The binder covers a largely greasy surface, built from neighboring helices and edged by charged and polar side chains. That surface belongs to the target, the HTH-type transcriptional repressor AllR from Alteromonadales, shown here as a stretch that may be only one domain. Helix-turn-helix proteins of this kind typically bind DNA.

Target sequence: MTNPLKRIQSVERAFSLLEAIAQLGGSARLNQLVEYCELNKTTAHGLLNTLVNLGYAERSETHYTLGARLTTLSEPINFQHQQIRVRFQSI

Starting binder, a 68-residue minibinder: PSPEEREELRRVMIRVYRESREEAIRRLEAAGAEGLPDETQIAAAMRIFERRVRPALRELRERLRRAQ

The two are predicted to dock like this:
Amino acid sequence: MTNPLKRIQSVERAFSLLEAIAQLGGSARLNQLVEYCELNKTTAHGLLNTLVNLGYAERSETHYTLGARLTTLSEPINFQHQQIRVRFQSI
Amino acid sequence: PSPEEREELRRVMIRVYRESREEAIRRLEAAGAEGLPDETQIAAAMRIFERRVRPALRELRERLRRAQ
Repeated sequence: MTNPLKRIQSVERAFSLLEAIAQLGGSARLNQLVEYCELNKTTAHGLLNTLVNLGYAERSETHYTLGARLTTLSEPINFQHQQIRVRFQSI
Repeated sequence: PSPEEREELRRVMIRVYRESREEAIRRLEAAGAEGLPDETQIAAAMRIFERRVRPALRELRERLRRAQ
């Protein structure tokens, strides 16, 4: 088995962090994300910083939320009359 | 849209997201991106993901509009 860290594991972990934010109600503290994704804190913090810098996550004081680049993707499918929600955040 | 149509659209969207995530990872693996900095890999993967999801969402939106 090759080392997972040499097979773009950071990308997989970044997607998992975004999913975790969605699963935790759309807003999550760093420690919640660390626990949910079973990552060490330094790794999770670095990946979240990257996601924030790229616009896929947003940081306010103690919480992370999904960034505008992702919420804009889900907005066109939200049938307000039908209440159908895109499950992007929970994939 | 009918309940059956809403459920089909939901399944399609979940599939689009999962396939777009998988395709982004697959294309980075095929390009040998493992040697690049993590930020570069993540940026490229997220761009591929967006580029696949956006037109699929546009198509689904149009299908829903016609179903009215």

Two binder helices made the starting interface. On the first, Tyr17 lay against the target's Val86, Phe88 and Ile91, Arg21 formed a salt bridge with its Glu19, and Leu28 covered its Val11. On the second, Ile42 sat among the target's Val11, Ala14, Thr50 and Leu54, Met46 met its Phe15, Leu18 and Tyr56, and Glu50 bonded with its Tyr56 and Arg69.

No laboratory test was made: the structures and the effects on binding alike were computed by a model. A mutant became the new parent sequence only if it was predicted to bind better; otherwise the next one started from the same parent.

## Mutant 1: positions 28 and 34

Introduced into this binder, leucine 28 to asparagine with glutamate 34 to aspartate was predicted to be a large setback for binding. Leu28, on the first helix, had covered the target's Val11; Asn28 only grazed it. In the loop, Asp34 gained a hydrogen bond from its backbone to the target's Arg7. A polar side chain probably suited greasy Val11 poorly, though the two edits were not separated.

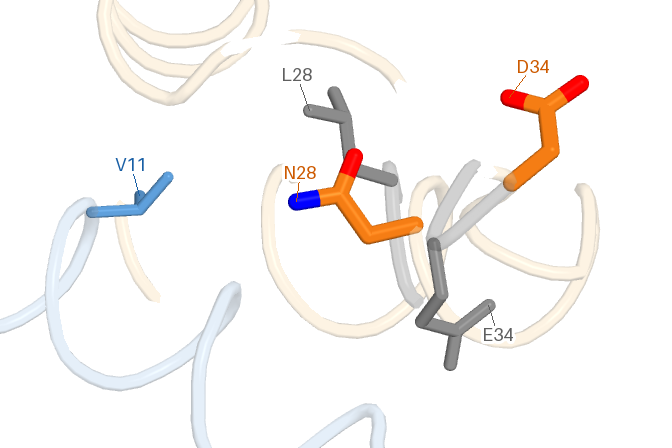
Leucine 28 to asparagine and glutamate 34 to aspartate, with the old side chains in gray, the new ones in orange and the target's Val11 in blue; the old binder is laid onto the new pose. The close-ups each come from a single predicted structure, whose polar contacts are dashed; the discussion ignores those that don't recur across predictions.

## Mutant 2: position 33

Alanine 33 to leucine was predicted to be unfavorable for binding. This loop residue had no steady contact with the target before or after the edit. The one recorded change lay elsewhere: the binder's Arg21 lost its salt bridge with the target's Glu19. That loss may have contributed, but the contacts do not show how a larger side chain at 33 would cause it.

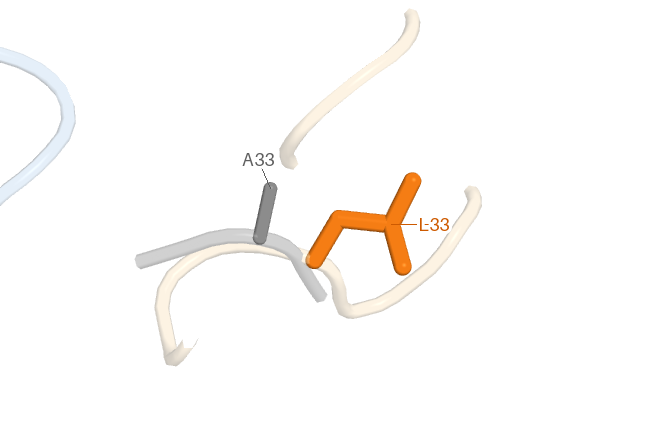
Alanine 33 to leucine, with no target residue close enough to be drawn.

## Mutant 3: position 50

It was glutamate 50 to aspartate that was being evaluated, and the resulting binder was predicted to be about as tight a binder of the target as the parent sequence. Glu50, on the second helix, had a hydrogen bond to the target's Tyr56 and a salt bridge with its Arg69. The shorter Asp50 only brushed both, and the pose shifted. Elsewhere, the binder's Tyr17 gained a hydrogen bond to the target's Glu19. Keeping a negative charge near Arg69 may have limited the cost.

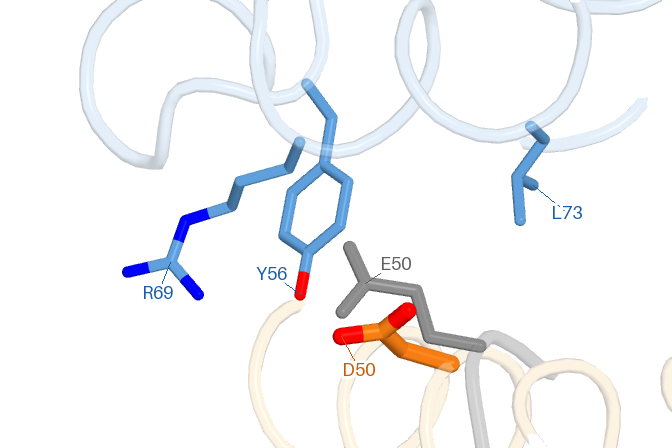
Glutamate 50 to aspartate, with the target's Tyr56, Arg69 and Leu73.

## Mutant 4: position 10

In silico, the arginine 10 to alanine variant's affinity declined relative to the parent sequence. Arg10, on the first helix, had made no steady contact, and Ala10 merely grazed the target's Ile91. The salt bridge between the binder's Arg21 and the target's Glu19 also disappeared. Losing that charge pairing is a possible reason, but the local contacts at position 10 explain little.

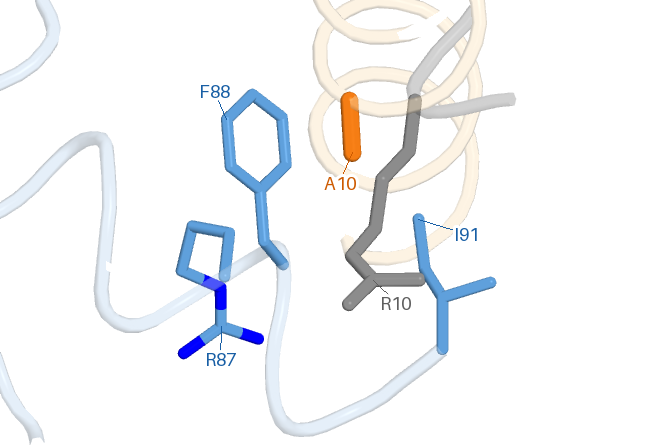
Arginine 10 to alanine, with the target's Arg87, Phe88 and Ile91; the old binder is laid onto the new pose.

## Mutant 5: position 50

Introduced into this binder, glutamate 50 to proline was predicted to be a large setback for binding. The hydrogen bond to the target's Tyr56 and the salt bridge with its Arg69 were both lost, leaving Pro50 against Leu73. The pose shifted, and Glu34 gained a backbone hydrogen bond to the target's Arg7. Proline carries no charge to pair with Arg69, which probably contributed to the loss.

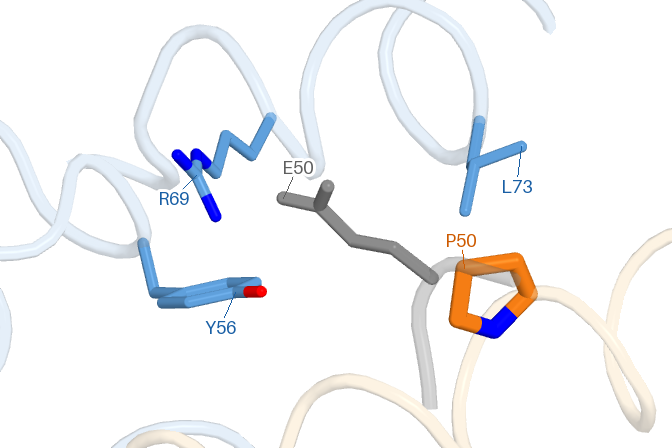
Glutamate 50 to proline, with the target's Tyr56, Arg69 and Leu73.

## Mutant 6: positions 1, 25 and 46

Proline 1 to histidine, isoleucine 25 to lysine and methionine 46 to phenylalanine were together predicted to be strongly unfavorable for binding. Position 1 touched nothing. Lys25 kept its neighbor's contact with the target's Ile8 and added a salt bridge with Glu12. Phe46 kept all of Met46's contacts and reached the target's Ala14 and Leu51 as well. Against these gains stood only the lost bridge between Arg21 and the target's Glu19, so the contacts do not account for so large a decline.

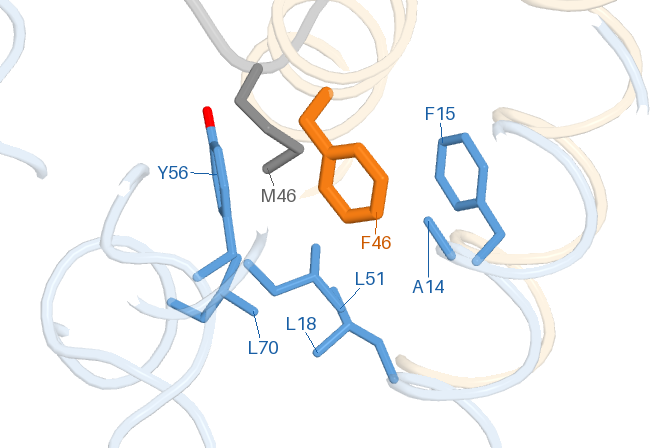
Methionine 46 to phenylalanine, with the target's Ala14, Phe15, Leu18, Leu51, Tyr56 and Leu70.

## Mutant 7: positions 9 and 43

It was leucine 9 to tryptophan with alanine 43 to phenylalanine that was being evaluated, and the resulting binder was predicted to be a looser binder of the target than the parent sequence. Trp9, on the first helix, brushed the target's Ser74 and Ile77, where Leu9 had made no steady contact. Phe43, on the second, still lay against Leu54, as Ala43 had. Two much bulkier side chains may have fitted poorly, but the contacts show no clear loss.

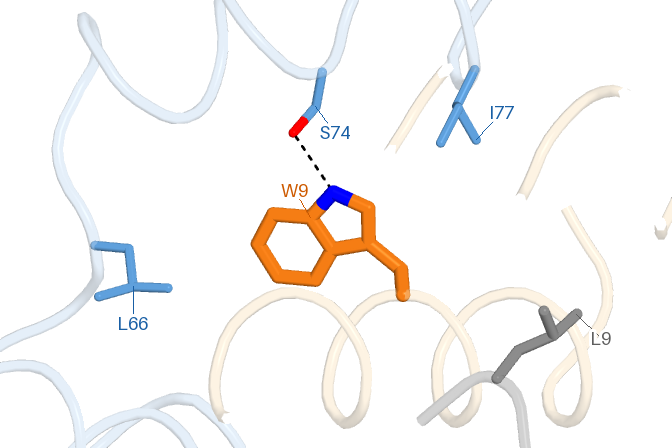
Leucine 9 to tryptophan, with the target's Leu66, Ser74 and Ile77; the old binder is laid onto the new pose.

## Mutant 8: positions 1, 50 and 64

In silico, the affinity of the variant with proline 1 to threonine, glutamate 50 to valine and leucine 64 to lysine declined relative to the parent sequence. Positions 1 and 64 had no steady contact before or after. Val50 gave up the bonds to the target's Tyr56 and Arg69 and rested on Leu73 instead. An uncharged side chain could not pair with Arg69, a likely but unisolated reason.

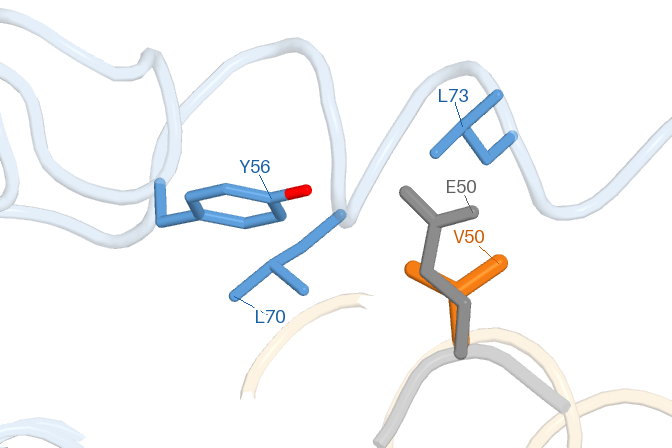
Glutamate 50 to valine, with the target's Tyr56, Leu70 and Leu73; the old binder is laid onto the new pose.

## Mutant 9: positions 14 and 42

Introduced into this binder, isoleucine 14 to serine with isoleucine 42 to glutamine was predicted to be a setback for binding. Position 14 made no steady contact either way. On the second helix, Gln42 kept the target's Val11 and Thr50 but lost Ala14 and Leu54. The pose shifted, and the binder's Asp38 lost its hydrogen bond to Ser10. Polar glutamine was probably a poorer match for this greasy pocket.

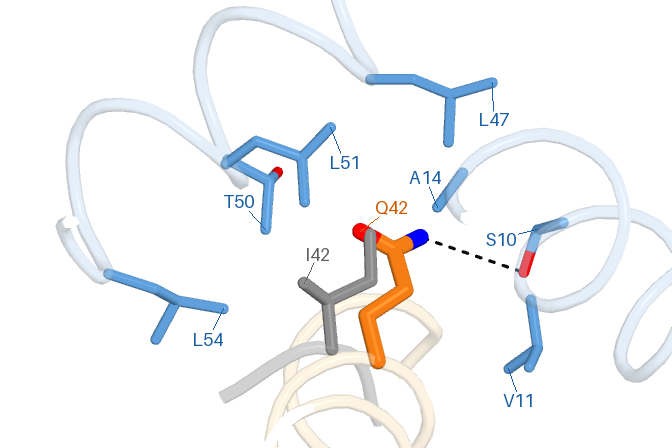
Isoleucine 42 to glutamine, with the target's Ser10, Val11, Ala14, Leu47, Thr50, Leu51 and Leu54.

## Mutant 10: positions 41 and 54

Glutamine 41 to phenylalanine with arginine 54 to asparagine was predicted to be strongly unfavorable for binding. Gln41 had grazed the target's Ile8 and Val11; Phe41 settled against Arg7. Asn54 lost a slight touch on Leu73. As the pose shifted, Tyr17 gained Phe15 and Ser16, but Ile42 lost Val11 and Leu54, and Arg21 lost its bridge with Glu19. The weakened greasy contact around Ile42 may have mattered, whichever edit caused it.

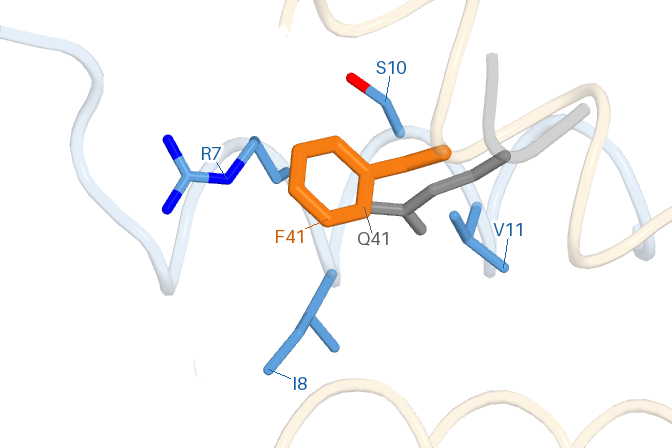
Glutamine 41 to phenylalanine, with the target's Arg7, Ile8, Ser10 and Val11.

## Mutant 11: position 13

It was methionine 13 to leucine that was being evaluated, and the resulting binder was predicted to be a tighter binder of the target than the parent sequence. It became the new parent. Met13, on the first helix, had only skimmed the target's Val86, and Leu13 made no steady contact at all. The contacts therefore do not explain the gain.

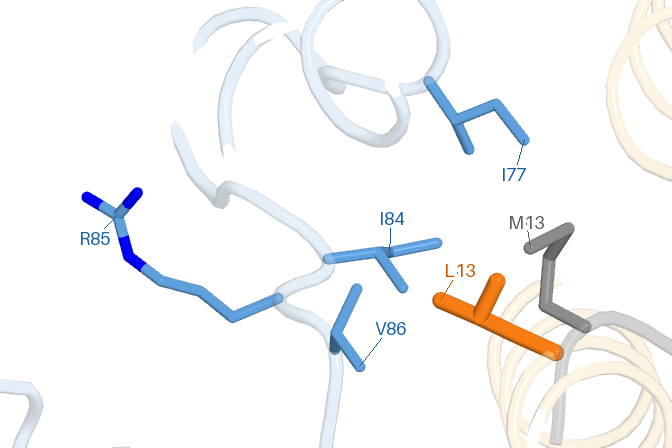
Methionine 13 to leucine, with the target's Ile77, Ile84, Arg85 and Val86.

## Mutant 12: positions 1 and 53

In silico, the affinity of the variant with proline 1 to serine and valine 53 to alanine improved over the parent sequence, and both edits were carried forward. Position 1 remained free of the target, and Ala53 grazed Leu73 just as Val53 had. The pose shifted, however: the side chain of Arg10 gained a hydrogen bond to the backbone of the target's Ala22, and Ile14 came to rest on Glu19 and Gln23. These new contacts may underlie the gain, but neither edit can claim it alone.

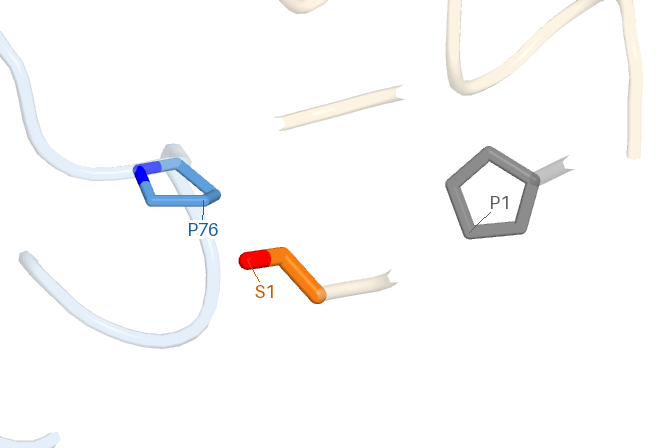
Proline 1 to serine, with the target's Pro76; the old binder is laid onto the new pose.

## Mutant 13: position 54

Introduced into this binder, arginine 54 to lysine was predicted to be a setback for binding. In the new parent, Arg54 lay against the target's Leu73, and Lys54 did the same. Both side chains are positively charged, and no other contact changed, so the result is left unexplained.

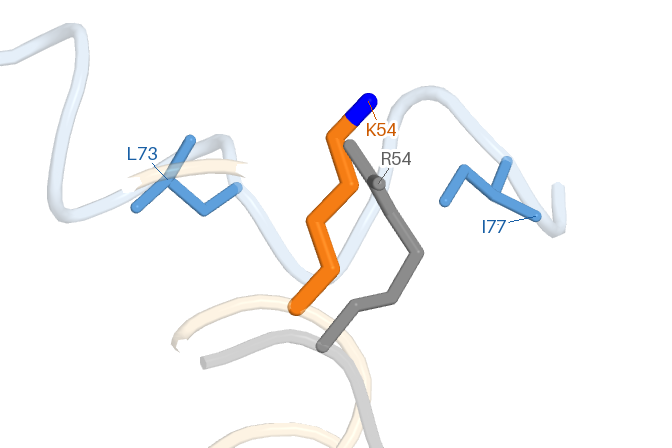
Arginine 54 to lysine, with the target's Leu73 and Ile77.

## Mutant 14: position 46

Methionine 46 to leucine was predicted to be strongly unfavorable for binding. Leu46 kept the target's Phe15, Leu18 and Tyr56, the same three neighbors as Met46. Nearby, Ile42 lost Thr50 while Glu39 gained Leu54. Those small exchanges do not explain so large a drop.

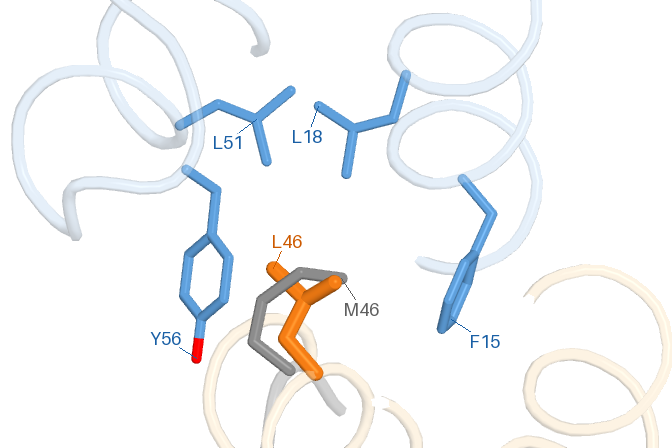
Methionine 46 to leucine, with the target's Phe15, Leu18, Leu51 and Tyr56.

## Mutant 15: position 46

It was methionine 46 to tryptophan that was being evaluated, and the resulting binder was predicted to be about as tight a binder of the target as the parent sequence. Trp46 kept the target's Leu18 and Tyr56 but exchanged Phe15 for Arg69. Ile25 gained Val11 and Ile42 gained Tyr56, while Arg10 lost its bond to the backbone of Ala22. Contacts gained and lost may roughly have balanced.

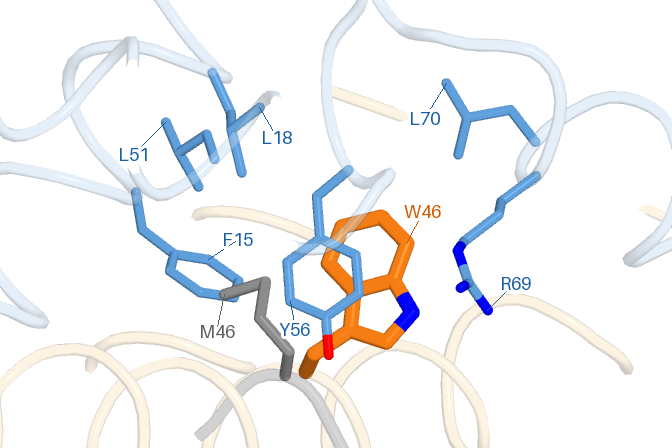
Methionine 46 to tryptophan, with the target's Phe15, Leu18, Leu51, Tyr56, Arg69 and Leu70.

## Mutant 16: positions 17 and 42

In silico, the affinity of the variant with tyrosine 17 to methionine and isoleucine 42 to tyrosine declined sharply relative to the parent sequence. Met17 kept Tyr17's current neighbors, the target's Phe15, Leu18 and Glu19. Tyr42 lost Ala14 and gained Leu47, and Asp38 lost its hydrogen bond to Ser10. The larger, more polar tyrosine may have suited the pocket around position 42 less well than isoleucine.

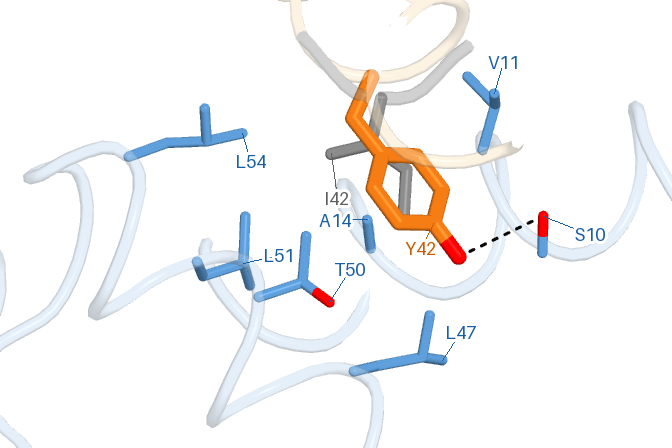
Isoleucine 42 to tyrosine, with the target's Ser10, Val11, Ala14, Leu47, Thr50, Leu51 and Leu54.

## Mutant 17: positions 7, 17 and 46

Introduced into this binder, glutamate 7 to alanine, tyrosine 17 to methionine and methionine 46 to leucine were together predicted to be an improvement for binding, and all three were carried forward. Position 7 touched nothing, while Met17 and Leu46 kept the contacts of the residues they replaced. Arg10 gained the target's Gly25 but lost its bond to Ala22, and Ala24 gained Phe15. Leucine 46 alone had been predicted to be much worse, so its effect seems to depend on its companions; the contacts do not show why.

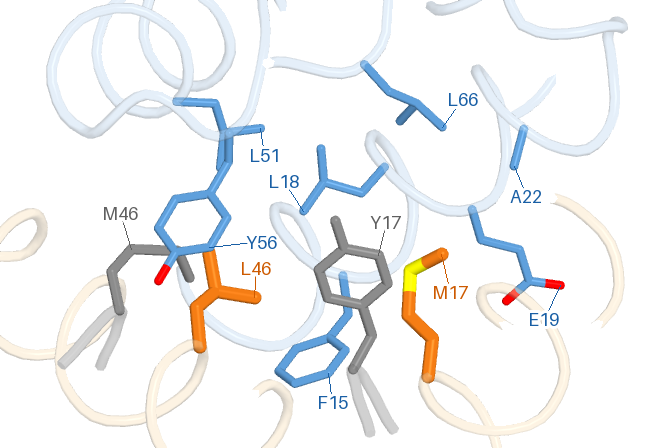
Tyrosine 17 to methionine and methionine 46 to leucine, with the target's Phe15, Leu18, Glu19, Ala22, Leu51, Tyr56 and Leu66.

## Mutant 18: positions 9 and 21

Leucine 9 to glutamate with arginine 21 to tryptophan was predicted to be neutral for binding. Position 9 stayed clear of the target. Trp21 gave up the salt bridge with the target's Glu19, but kept Phe15 and gained Glu12. Asp38 also lost its hydrogen bond to Ser10. Aromatic contact with Phe15 may have helped offset the lost charge pairing.

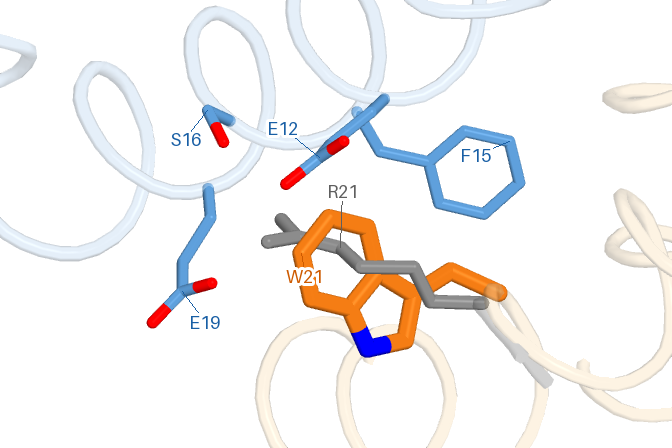
Arginine 21 to tryptophan, with the target's Glu12, Phe15, Ser16 and Glu19.

## Mutant 19: positions 1, 10 and 50

It was serine 1 to phenylalanine, arginine 10 to asparagine and glutamate 50 to arginine that were being evaluated, and the resulting binder was predicted to be a far looser binder of the target than the parent sequence. Position 1 made no contact. Asn10 kept Ala22 but lost Gly25. Arg50 still lay against the target's Tyr56 and Leu73, and its side chain bonded to the backbone of Arg69, yet it placed like charges close together. That repulsion is a likely contributor, though the edits were not separated.

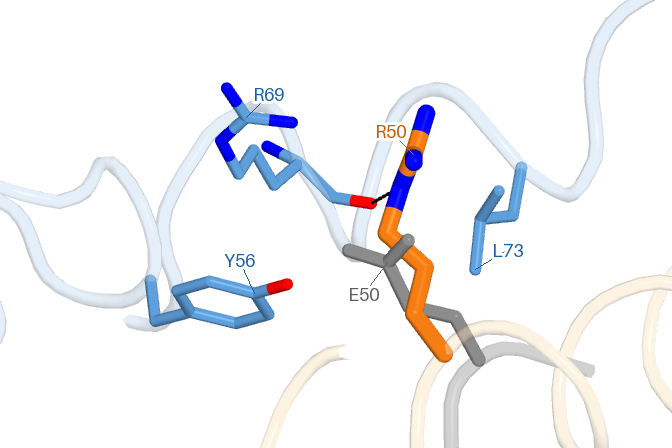
Glutamate 50 to arginine, with the target's Tyr56, Arg69 and Leu73.

## What this target wants from a binder

The best design overall was mutant 17, predicted to bind far better than the starting binder. It carried serine 1, alanine 7, leucine 13, methionine 17, leucine 46 and alanine 53.

Final binder: SSPEERAELRRVLIRVMRESREEAIRRLEAAGAEGLPDETQIAAALRIFERRARPALRELRERLRRAQ

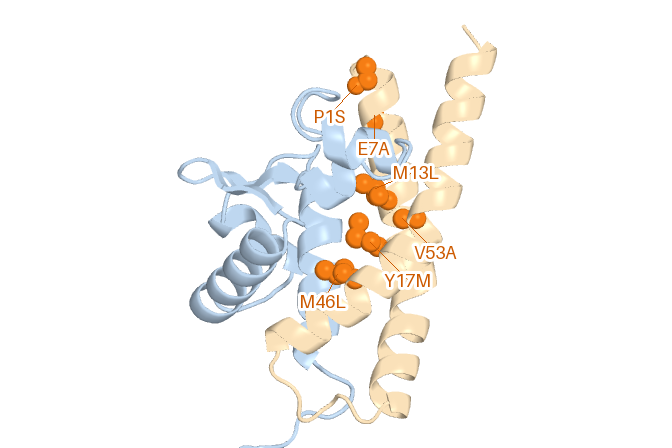
The whole final complex, with the target in pale blue, the binder in pale orange and the side chains that differ from the start as orange spheres.

The predictions favor an acidic side chain at position 50, facing the target's Tyr56 and Arg69. Glutamate and aspartate fared alike, and proline did far worse. Valine and arginine also appeared in weaker mutants, though with other edits.

Position 42 is best kept as isoleucine, against Val11, Ala14 and Leu54; glutamine and tyrosine both accompanied losses, again in combinations. Leucine 28 suits the target's Ile8 and Val11, and asparagine there is doubtful. Position 46 needs a nonpolar side chain over Phe15, Leu18 and Tyr56, but the best choice depends on the rest of the sequence: leucine was predicted to be poor alone and acceptable beside alanine 7 and methionine 17.

On the first helix, methionine 17 serves beside Phe15 and Leu18. Arginine 21 can pair with Glu19, although tryptophan was tolerated alongside glutamate 9. Arginine is favored at position 10 over alanine, and at position 54 even over lysine. Alanine 33 is better left small. The last two preferences have no clear explanation in the contacts, a reminder that a contact list alone does not settle how well a design is predicted to bind.